The target is BT9727_0768, a UPF0342 family protein from Bacillus thuringiensis subsp. konkukian. Its site is mostly helical, with a hydrophobic patch and, around a connecting loop, a stretch rich in glutamate and glutamine.

Target sequence: MTKNIHDVAYELQKAIAENDDFKTLKESYAAVQADAASKNLFDEFRTMQLSLQQKMMQGQEITEEDNQQAQEVVVRIQQDAKITKLMETEQRLNVVIGDVNKIIMKPLEELYSAQQQA

The starting binder, an antibody Fv: VH: EVQLVESGAEVKKPGSSVKVSCKASGGTFSNYYVSWVRQAPGQGLEWMGRINRKKGTARYAQKFQGRVTITADESTSTAYMELSSLRSEDTAVYYCARPPSRKSYYALGYWGQGTTVTVSS VL: QSALTQPASVSGSLGQSVTISCTGTSSRFGIFLGISWYQQHPGKAPNLMIYDRKRASGVSNRFSGSKSGNTASLTISGLQAEDEADYYCSSLTLVFGIVFGGGTKLTVL

Modelled complex:
């Protein structure tokens, strides 16, 4: 009996939601939101990233001034303990998600490798 | 035309340090950034960090923070990368690289020939 | 644990076209600011092929780059034996610096 692929995907979603790194991510995010200084810095960083992404989508060059302003904000991000905890937790979860994606894609990778004929 | 010439191959013992040089010649540089990228045998490319030669400030990849120092000497048109506390997994080819134009800060258009560093126990 | 994912290998016959993909993982800290592509032959330094939607100086018009959503693609048309090499995508992130994909080995024939 073949399992429904979407039902299995929802089971995976539930497992992610119960994952310890995901729980830590939620706690870290809440800690940033609860501290005004950390929240404002995180919002500034997010706004700056969006602005740069919009410039690139419009075909505009990132200037040296843009790069310098970004580096100054990044330094402050790296010095904030709550934001760095959030960043570290997101990186751990991204590893888990990346491993899952590799598993999901393996049948296609194996099919295309077989076409290469060793 | 811009050329980047790196110092010669090195054989090092674990726990020591290595300092690789990267001398620019053949023209004026249009961008102040010099990056260092390494490649272990049979492995992919790994960015280590870069220096802004005008400001003298460097940024490092997290993996190398605390072990790598990138500097530049503008009087000799030479950048340096020093990696300390060497381990066998630091065996790799080390490249210096520079942006292709004044306004590109992430692409690497000019590359040194590579410096092989072997860390043997 | 690369934030840019590439297939390990691709292949094609002489004269055909191949496409190499490069997919970024979404992150609040790791927004990608552009995509560049490098070719590396064995024993040689990498060569910049594509950056900022442009071919690098001296690169054949057989090489083109495109992007759709979170995936960038390098397309090589009219495959030649000399195209057999490793190919890397790369991008800038504000927090993590320059990031490379894991590389794709292109086999011709």
């Amino acid at each position: 009996m073949t399992k429904n692929i979407h039902d299995v995907a929802y089971e995976l979603q539930k497992a992610i939601a119960e994952n310890d790194d995901f729980k830590t991510l939620k706690e870290s995010y809440a800690a940033v939101q609860a501290d005004a200084a950390s929240k404002n810095l995180f919002d500034e960083f997010r706004t700056m990233q969006l602005s740069l992404q919009q410039k690139m989508m419009q075909g505009q060059e990132i200037t040296e001034e843009d790069n310098q302003q970004a580096q100054e904000v990044v330094v402050r991000i790296q010095q904030d303990a709550k934001i760095t905890k959030l960043m570290e937790t997101e990186q751990r979860l991204n590893v888990v998600i990346g491993d899952v994606n590799k598993i999901i894609m393996k049948p296609l990778e194996e099919l295309y490798s077989a076409q290469q004929q060793a | 035309e811009v050329q980047l010439v790196e110092s010669g191959a090195e054989v090092k013992k674990p726990g020591s340090s290595v300092k690789v040089s990267c001398k620019a010649s053949g023209g004026t540089f249009s961008n102040y950034y010099v990056s260092w990228v390494r490649q272990a045998p049979g492995q992919g490319l790994e960015w280590m960090g870069r220096i802004n030669r005008k400001k003298g400030t460097a940024r490092y990849a997290q993996k190398f923070q605390g072990r790598v120092t990138i500097t530049a000497d503008e009087s000799t048109s030479t950048a340096y990368m020093e990696l300390s506390s060497l381990r066998s997994e630091d065996t790799a080819v080390y490249y210096c690289a520079r942006p292709p134009s004044r306004k590109s800060y992430y692409a690497l258009g000019y590359w040194g020939q590579g410096t092989t560093v072997t860390v043997s126990s | 644990q690369s934030a840019l994912t590439q297939p390990a290998s691709v292949s094609g016959s002489l004269g055909q076209s191949v496409t190499i993909s490069c997919t970024g993982t979404s992150s609040r800290f790791g927004i990608f600011l552009g995509i560049s592509w490098y070719q590396q032959h064995p024993g040689k330094a990498p060569n910049l092929m594509i950056y900022d939607r442009k071919r690098a100086s001296g690169v054949s018009n057989r090489f083109s780059g495109s992007k759709s959503g979170n995936t960038a693609s390098l397309t090589i048309s009219g495959l030649q034996a000399e195209d057999e090499a490793d190919y890397y995508c790369s991008s800038l992130t504000l927090v993590f610096g320059i990031v490379f994909g894991g590389g794709t080995k292109l086999t011709v024939l």

Numbering is sequential along each chain and follows no antibody scheme. Binder residues carry VH or VL, and unprefixed residues belong to the target. All structures and outcomes are computed rather than measured, with each change in binding reflecting how a structure prediction model scores that variant's interface.

At the start, CDR-L1 and CDR-L3 cover the hydrophobic patch around F42, F45 and M87, while the VH loops face the stretch from E61 to Q71. Each round mutates the incumbent, the best design so far, and is compared with it.

## Round 1: VL R28I+I31V

Both mutations lie in CDR-L1. VL R28 rests against R46 and makes backbone hydrogen bonds to R46, Q49 and E90, while VL I31 contacts Q49 and Q53.

The modelled interface improves, and the variant becomes the incumbent. VL I28 lies against F42 and E90 and keeps the backbone bonds to Q49 and E90. VL V31 retains both glutamine contacts, and VL F29 gains a backbone bond to E90. Trading an arginine beside another arginine for a hydrophobic group beside F42 plausibly helps, although the two mutations are not separated.

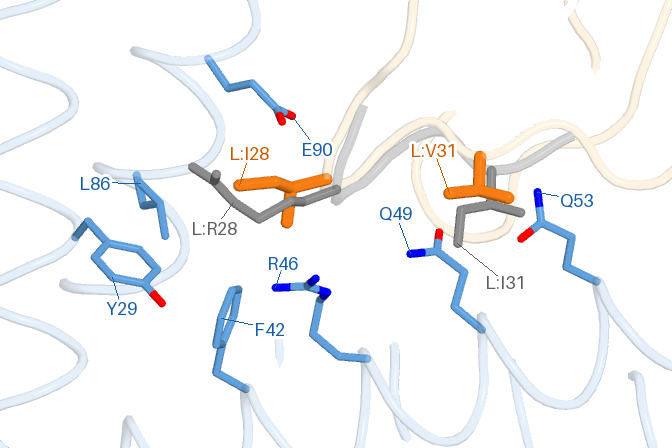
VL R28I+I31V near F42, R46, Q49, Q53 and E90, with old side chains gray, new ones orange and target residues blue. Here and below, any dashes link polar atoms that lie close in one sampled model; a bond that most other predictions lack is treated as absent in the text.

## Round 2: VL V95F

VL V95, in CDR-L3, sits against F45 and M87. Phenylalanine here is strongly disfavored by the calculation. The ring reaches V74 and I77 as well, but the binder shifts, losing the hydrogen bonds from VH Y33 to N67 and from VL F29 to E90. It is probably too bulky to fit without displacing the rest of the interface.

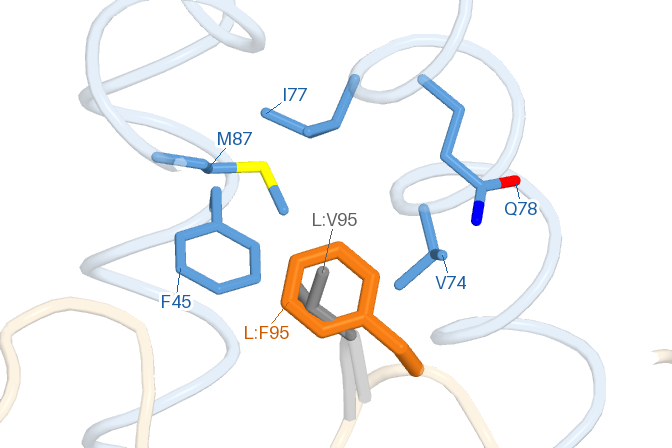
VL V95F among F45, V74, I77, Q78 and M87.

## Round 3: VH Y105F

This mutation removes the hydroxyl from a CDR-H3 tyrosine that contacts T63 and E64. The score is essentially unchanged, so the incumbent stays. The phenylalanine lies against I62 and N67 instead, suggesting that the ring can find a comparable resting place without its polar tip.

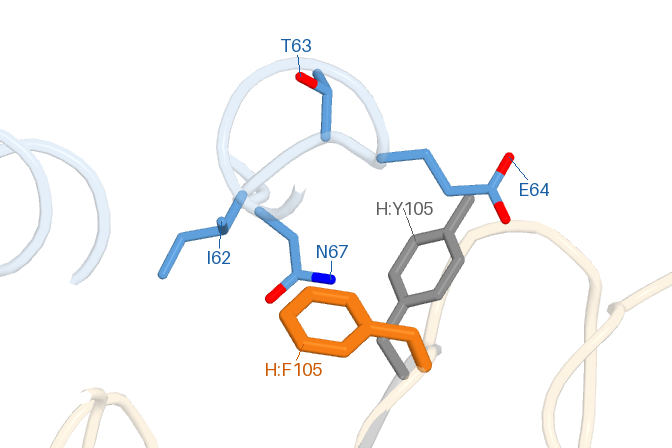
VH Y105F beside I62, T63, E64 and N67.

## Round 4: VL I28P

VL I28 touches F42 and E90, and its backbone bonds to Q49 and E90. The proline variant underperforms in silico. It contacts F42 and R46 and keeps the bond to Q49, but the pose moves, and VL positions 28 and 29 both lose their backbone bonds to E90. Proline lacks an amide hydrogen and restricts the loop's shape, either of which could explain the loss.

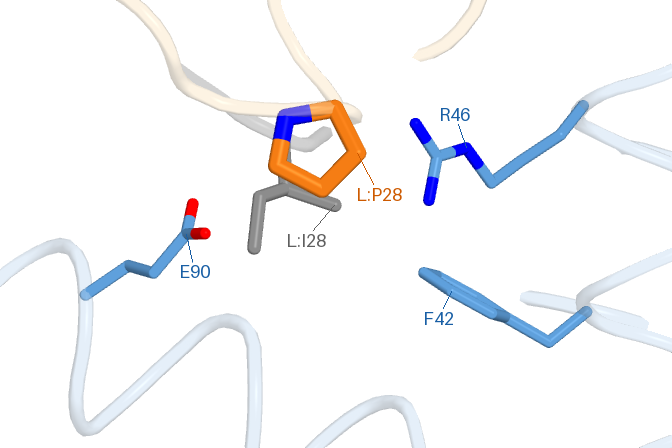
VL I28P with F42, R46 and E90.

## Round 5: VH A107R + VL V95F

VH A107, in CDR-H3, has no stable contact with the target, while VL V95 meets F45 and M87. The pair is far inferior by the score. VH R107 forms a salt bridge with E61, but VL F95 again extends toward V74 and I77 and the binder shifts. Since VL V95F alone does similar damage, the ring is the likely cause.

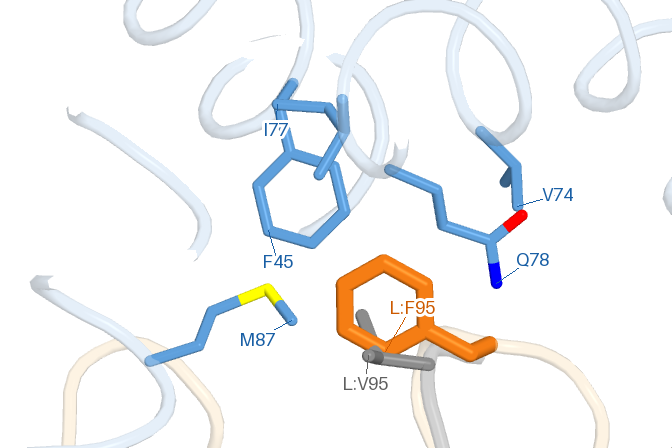
VL V95F, one of the paired mutations, near F45, V74, I77, Q78 and M87.

## Round 6: VL I28R+F96S

VL I28, against F42 and E90, returns to arginine, and VL F96, which covers M87 and Q91 from CDR-L3, becomes serine. The modelled interface deteriorates sharply. VL R28 touches Y29, F42, R46 and E90 on the target, whereas VL S96 holds no lasting contact. Both the lost aromatic cover and the positive charge beside R46 may contribute.

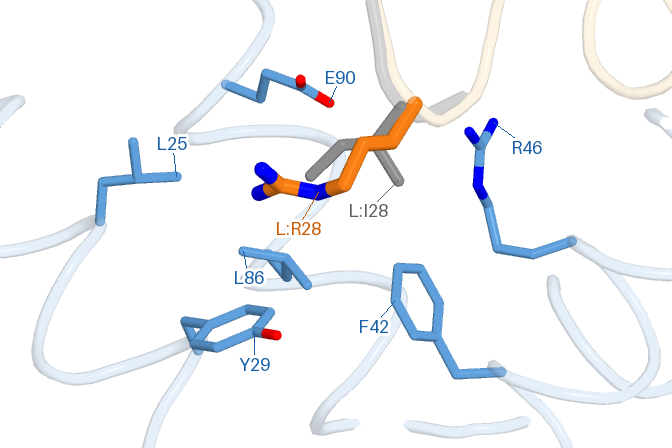
VL I28R near the target's Y29, F42, R46 and E90.

## Round 7: VH Y105F+A107R

Two CDR-H3 mutations are combined, at VH Y105, which touches T63 and E64, and VH A107, which has no consistent partner. The combination is favored by the calculation, and both are carried forward.

VH F105 spreads over I62, T63 and N67, and VH R107 pairs with E61. Elsewhere, VL L94 gains a backbone bond to Q71. Because VH Y105F alone is neutral, the arginine probably matters, perhaps by complementing this acidic stretch, though it may depend on the phenylalanine.

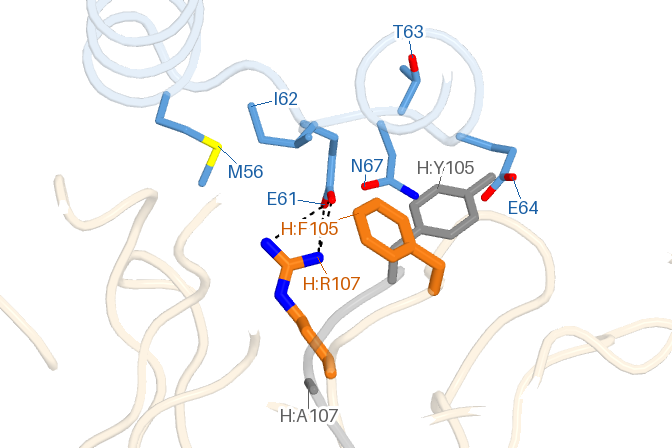
VH Y105F+A107R along E61, I62, T63, E64 and N67.

## Round 8: VL G30E

VL G30, in CDR-L1, only grazes Q49. Glutamate is computed to be neutral and is not kept. It brushes E90 and N94 without engaging either, so the position seems peripheral enough to accept a larger, charged side chain.

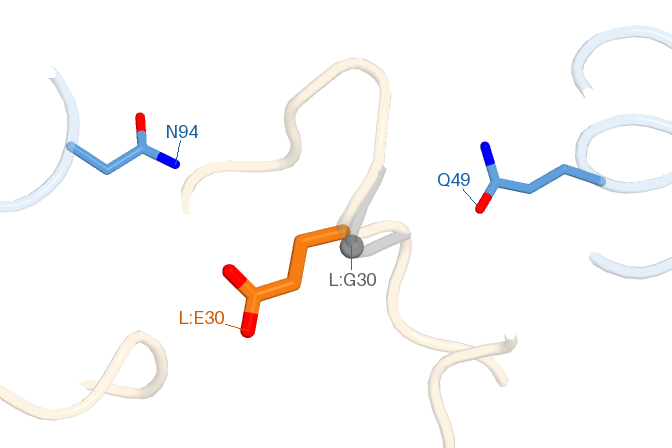
VL G30E with Q49 and N94.

## Round 9: VH Y33I + VL V95F

In the incumbent, VH Y33 of CDR-H1 lies against E64 and hydrogen bonds to it, and VL V95 still contacts F45 and M87. This variant is computed to be unfavorable. VH I33 scarcely reaches E64, VL F95 adds contacts with V74 and I77, and VL S27 loses its hydrogen bond to E90. Crowding by the ring again fits the result, although the share due to VH Y33I is unknown.

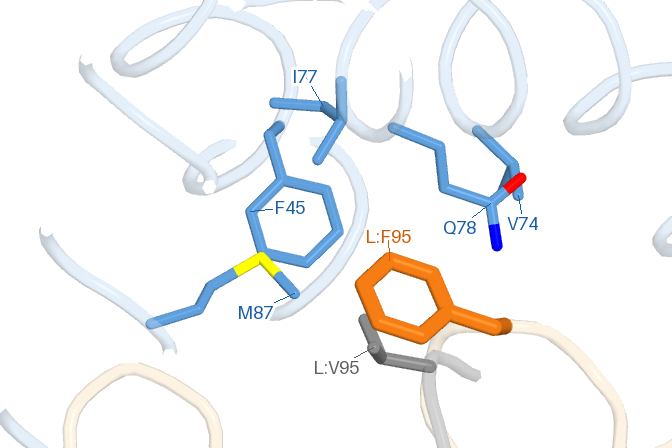
VL V95F surrounded by F45, V74, I77, Q78 and M87.

## Round 10: VL L33R+G34M

In CDR-L1, VL L33 leans on L52 and Q53, and VL G34 makes only glancing contact with M56. The double mutant underperforms badly in silico. The model cannot place it reliably, so there are no new contacts to interpret. A charge beside L52 or added bulk in place of glycine could each be disruptive.

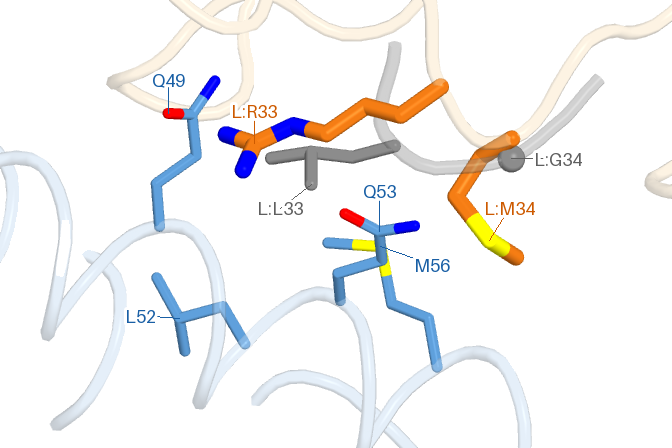
VL L33R+G34M with Q49, L52, Q53 and M56.

## Round 11: VL V31F

VL V31 sits against Q49 and Q53, with a backbone bond to Q49. Phenylalanine is inferior by the score. It touches the same glutamines but lacks that bond, and the contacts of VL I28 with E90 and VL L33 with Q53 disappear. A large ring probably disturbs how CDR-L1 lies along the helix.

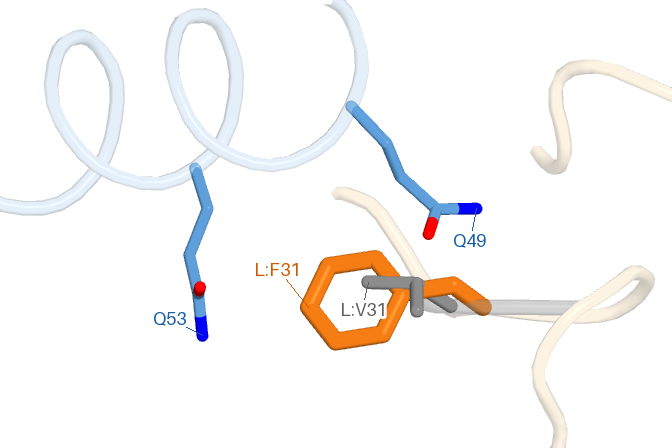
VL V31F beside Q49 and Q53.

## Round 12: VH K55H + VL L94M

VH K55, in CDR-H2, just skims Q68. VL L94, in CDR-L3, nestles among F45, Q49, L52 and A70, with a backbone bond to Q71. The calculation strongly disfavors the pair and yields no dependable binding arrangement. The leucine's central position makes its replacement by the longer, more flexible methionine the likelier cause, but neither mutation is tested alone.

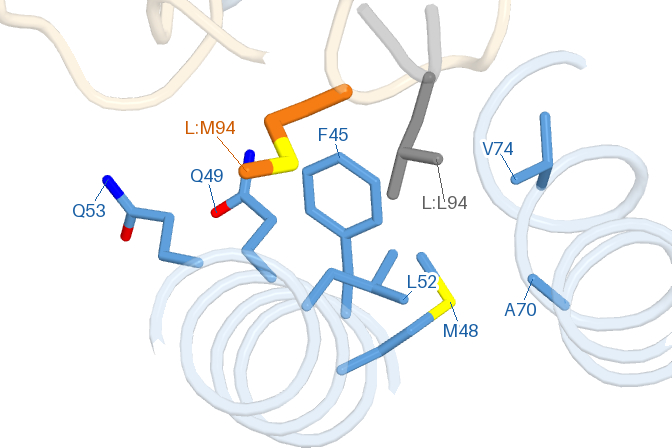
VL L94M among F45, M48, Q49, L52, A70 and V74.

## Round 13: VH Y33V

VH Y33 contacts E64 and hydrogen bonds to it. With valine, the modelled interface holds about level, and the incumbent remains. The short side chain hardly reaches E64 and VH R107 loses its salt bridge, but hydrogen bonds appear from VH N52 to E64, VH K55 to Q68 and VH Y106 to E61. This polar surface seems able to exchange one set of partners for another.

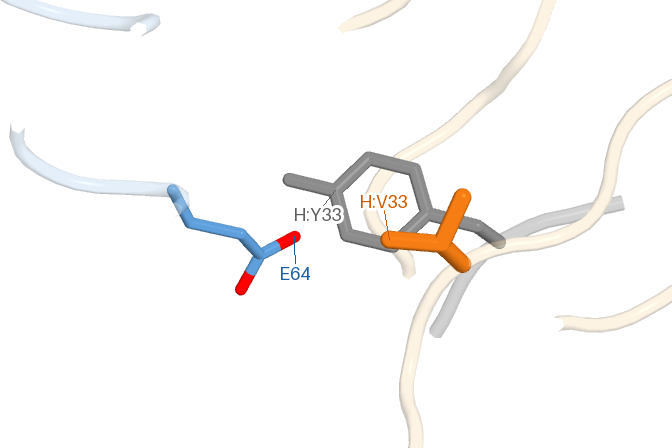
VH Y33V next to E64.

## Round 14: VH R59K

VH R59, in CDR-H2, has only marginal contact with Q71 in the incumbent. Lysine is slightly favored by the calculation and is carried forward. It hydrogen bonds to Q71, with no contact changes elsewhere. Its smaller charged end may fit beside the glutamine a little more easily.

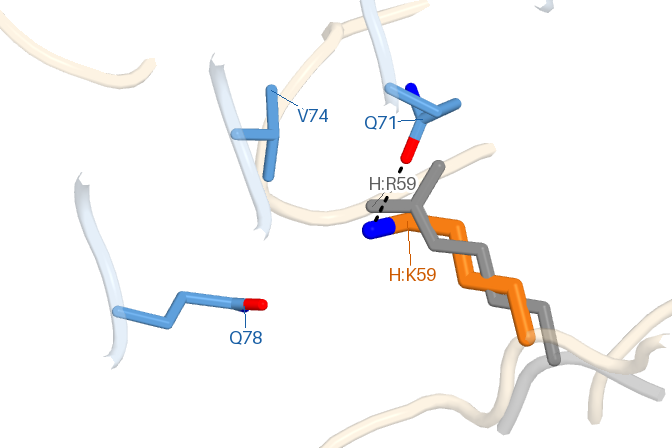
VH R59K near Q71, V74 and Q78.

## Round 15: VH Y32S + VL V31I

VH Y32, in CDR-H1, lightly touches E64, and VL V31 contacts Q49 and Q53. The variant performs on a par with the incumbent in silico and is not adopted. VH S32 bonds to E64 through both backbone and side chain, and VL I31 keeps the glutamine contacts. The salt bridge from VH R107 to E61 is lost, so gains and losses may cancel.

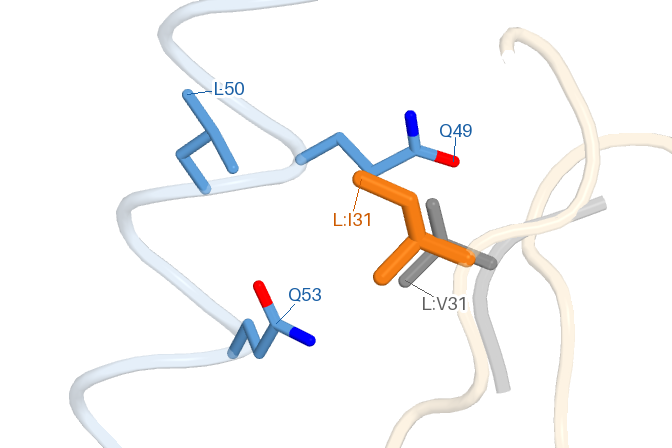
VL V31I beside Q49, L50 and Q53.

## Round 16: VL F29Y

VL F29, in CDR-L1, occupies a pocket lined by F42, F45, I83, L86 and M87, with a backbone bond to E90. Adding a hydroxyl is computed to be unfavorable. The tyrosine hydrogen bonds to the backbone of I83 but gives up the F45 contact and the bond to E90, as VL S27 also loses its E90 bond. The new bond probably cannot repay the cost of fitting a polar group into this hydrophobic pocket.

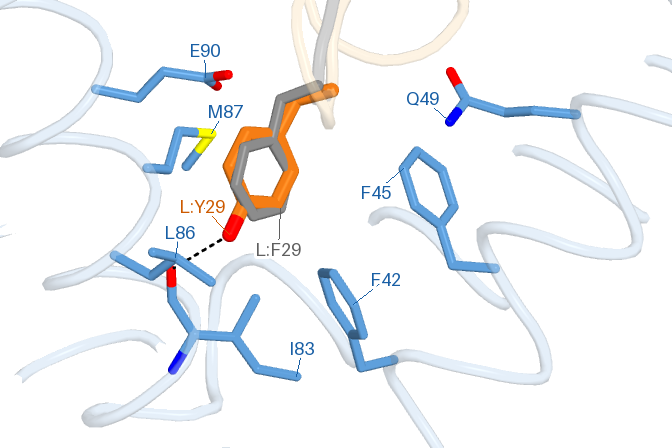
VL F29Y among F42, F45, I83, L86, M87 and E90.

## Round 17: VH Y32R+F105Y

VH Y32 is at the edge of contact with E64, while VH F105 spans I62, T63, E64 and N67. The calculation has no clear preference, and neither mutation is kept. VH R32 forms a salt bridge with E64, and VH Y105 hydrogen bonds to N67 but now rests on that residue alone. The polar gains may merely offset the narrower packing.

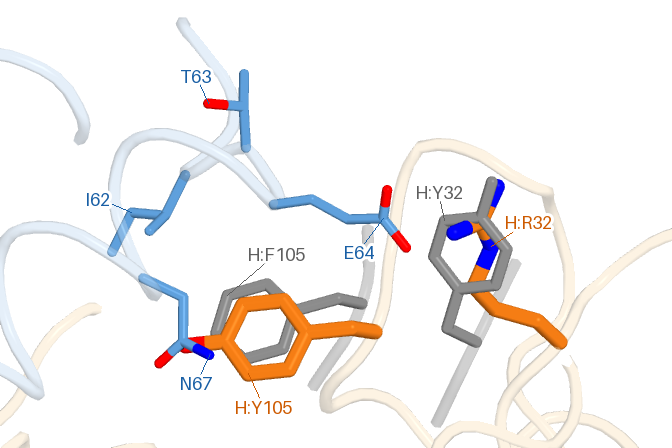
VH Y32R+F105Y with I62, T63, E64 and N67.

## Round 18: VH Y32S+K59R

VH Y32 grazes E64, and VH K59 hydrogen bonds to Q71. With both replaced, the modelled interface deteriorates, and the incumbent stands. VH S32 bonds to E64 and VH R59 still bonds to Q71, so the local contacts do not explain the decline. It may reflect more distant losses, including the VL F29 bond to E90 and the VL V31 contact with Q53.

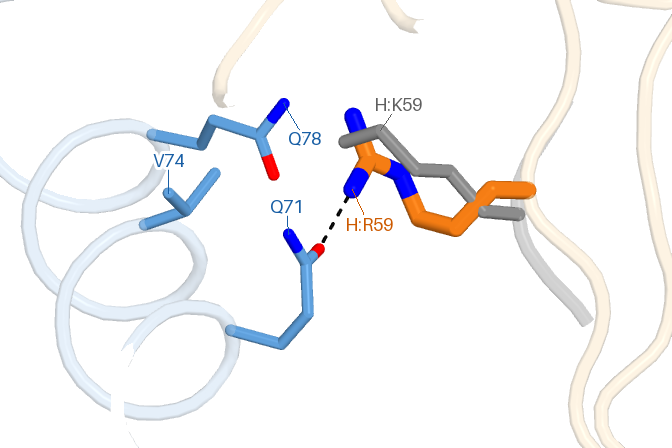
VH K59R near Q71, V74 and Q78.

## The resulting design

The best design is the incumbent from round 14, carrying VH R59K+Y105F+A107R and VL R28I+I31V. It is far superior to the start by the score, and its interface is predicted with confidence.

Its sequence: VH: EVQLVESGAEVKKPGSSVKVSCKASGGTFSNYYVSWVRQAPGQGLEWMGRINRKKGTAKYAQKFQGRVTITADESTSTAYMELSSLRSEDTAVYYCARPPSRKSFYRLGYWGQGTTVTVSS VL: QSALTQPASVSGSLGQSVTISCTGTSSIFGVFLGISWYQQHPGKAPNLMIYDRKRASGVSNRFSGSKSGNTASLTISGLQAEDEADYYCSSLTLVFGIVFGGGTKLTVL

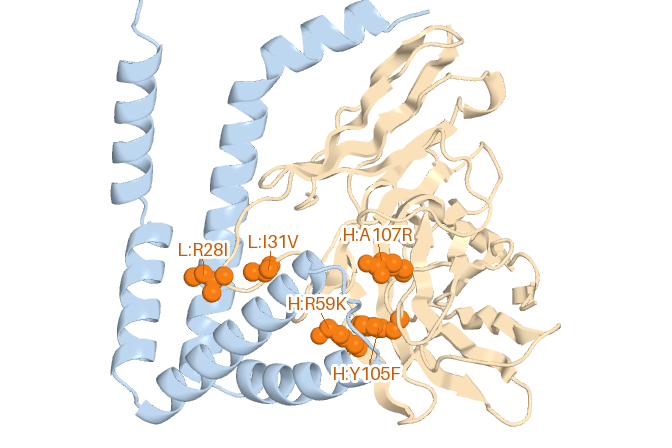
The whole final complex, with the target pale blue, the binder pale orange and side chains that differ from the start as orange spheres.

## What the target wants

The predictions favor closely fitted hydrophobic side chains from VL on the helical patch. VL F29 fills the pocket between F42 and M87, with VL I28 beside it, and their backbones join VL S27 in bonding to E90. VL L33 and VL L94 cover L52, while VL V95 and VL F96 meet M87. Valine suits VL position 31, where isoleucine also appears tolerable.

On the acidic stretch, the predictions favor VH F105 together with the positive VH R107 near E61, and slightly prefer VH K59 beside Q71. This side is more forgiving: VH Y33 can shrink to valine at little computed cost, and extra hydrogen bonds or salt bridges do not reliably improve predicted binding.

The changes to avoid, by these predictions, are phenylalanine at VL 95 or VL 31, proline at VL 28 and a hydroxyl on VL F29. VL I28R+F96S, VL L33R+G34M and VH K55H + VL L94M are also strongly disfavored, though only as pairs. Each replaces a well-packed hydrophobic VL residue, the kind whose size and shape the predictions most favor preserving.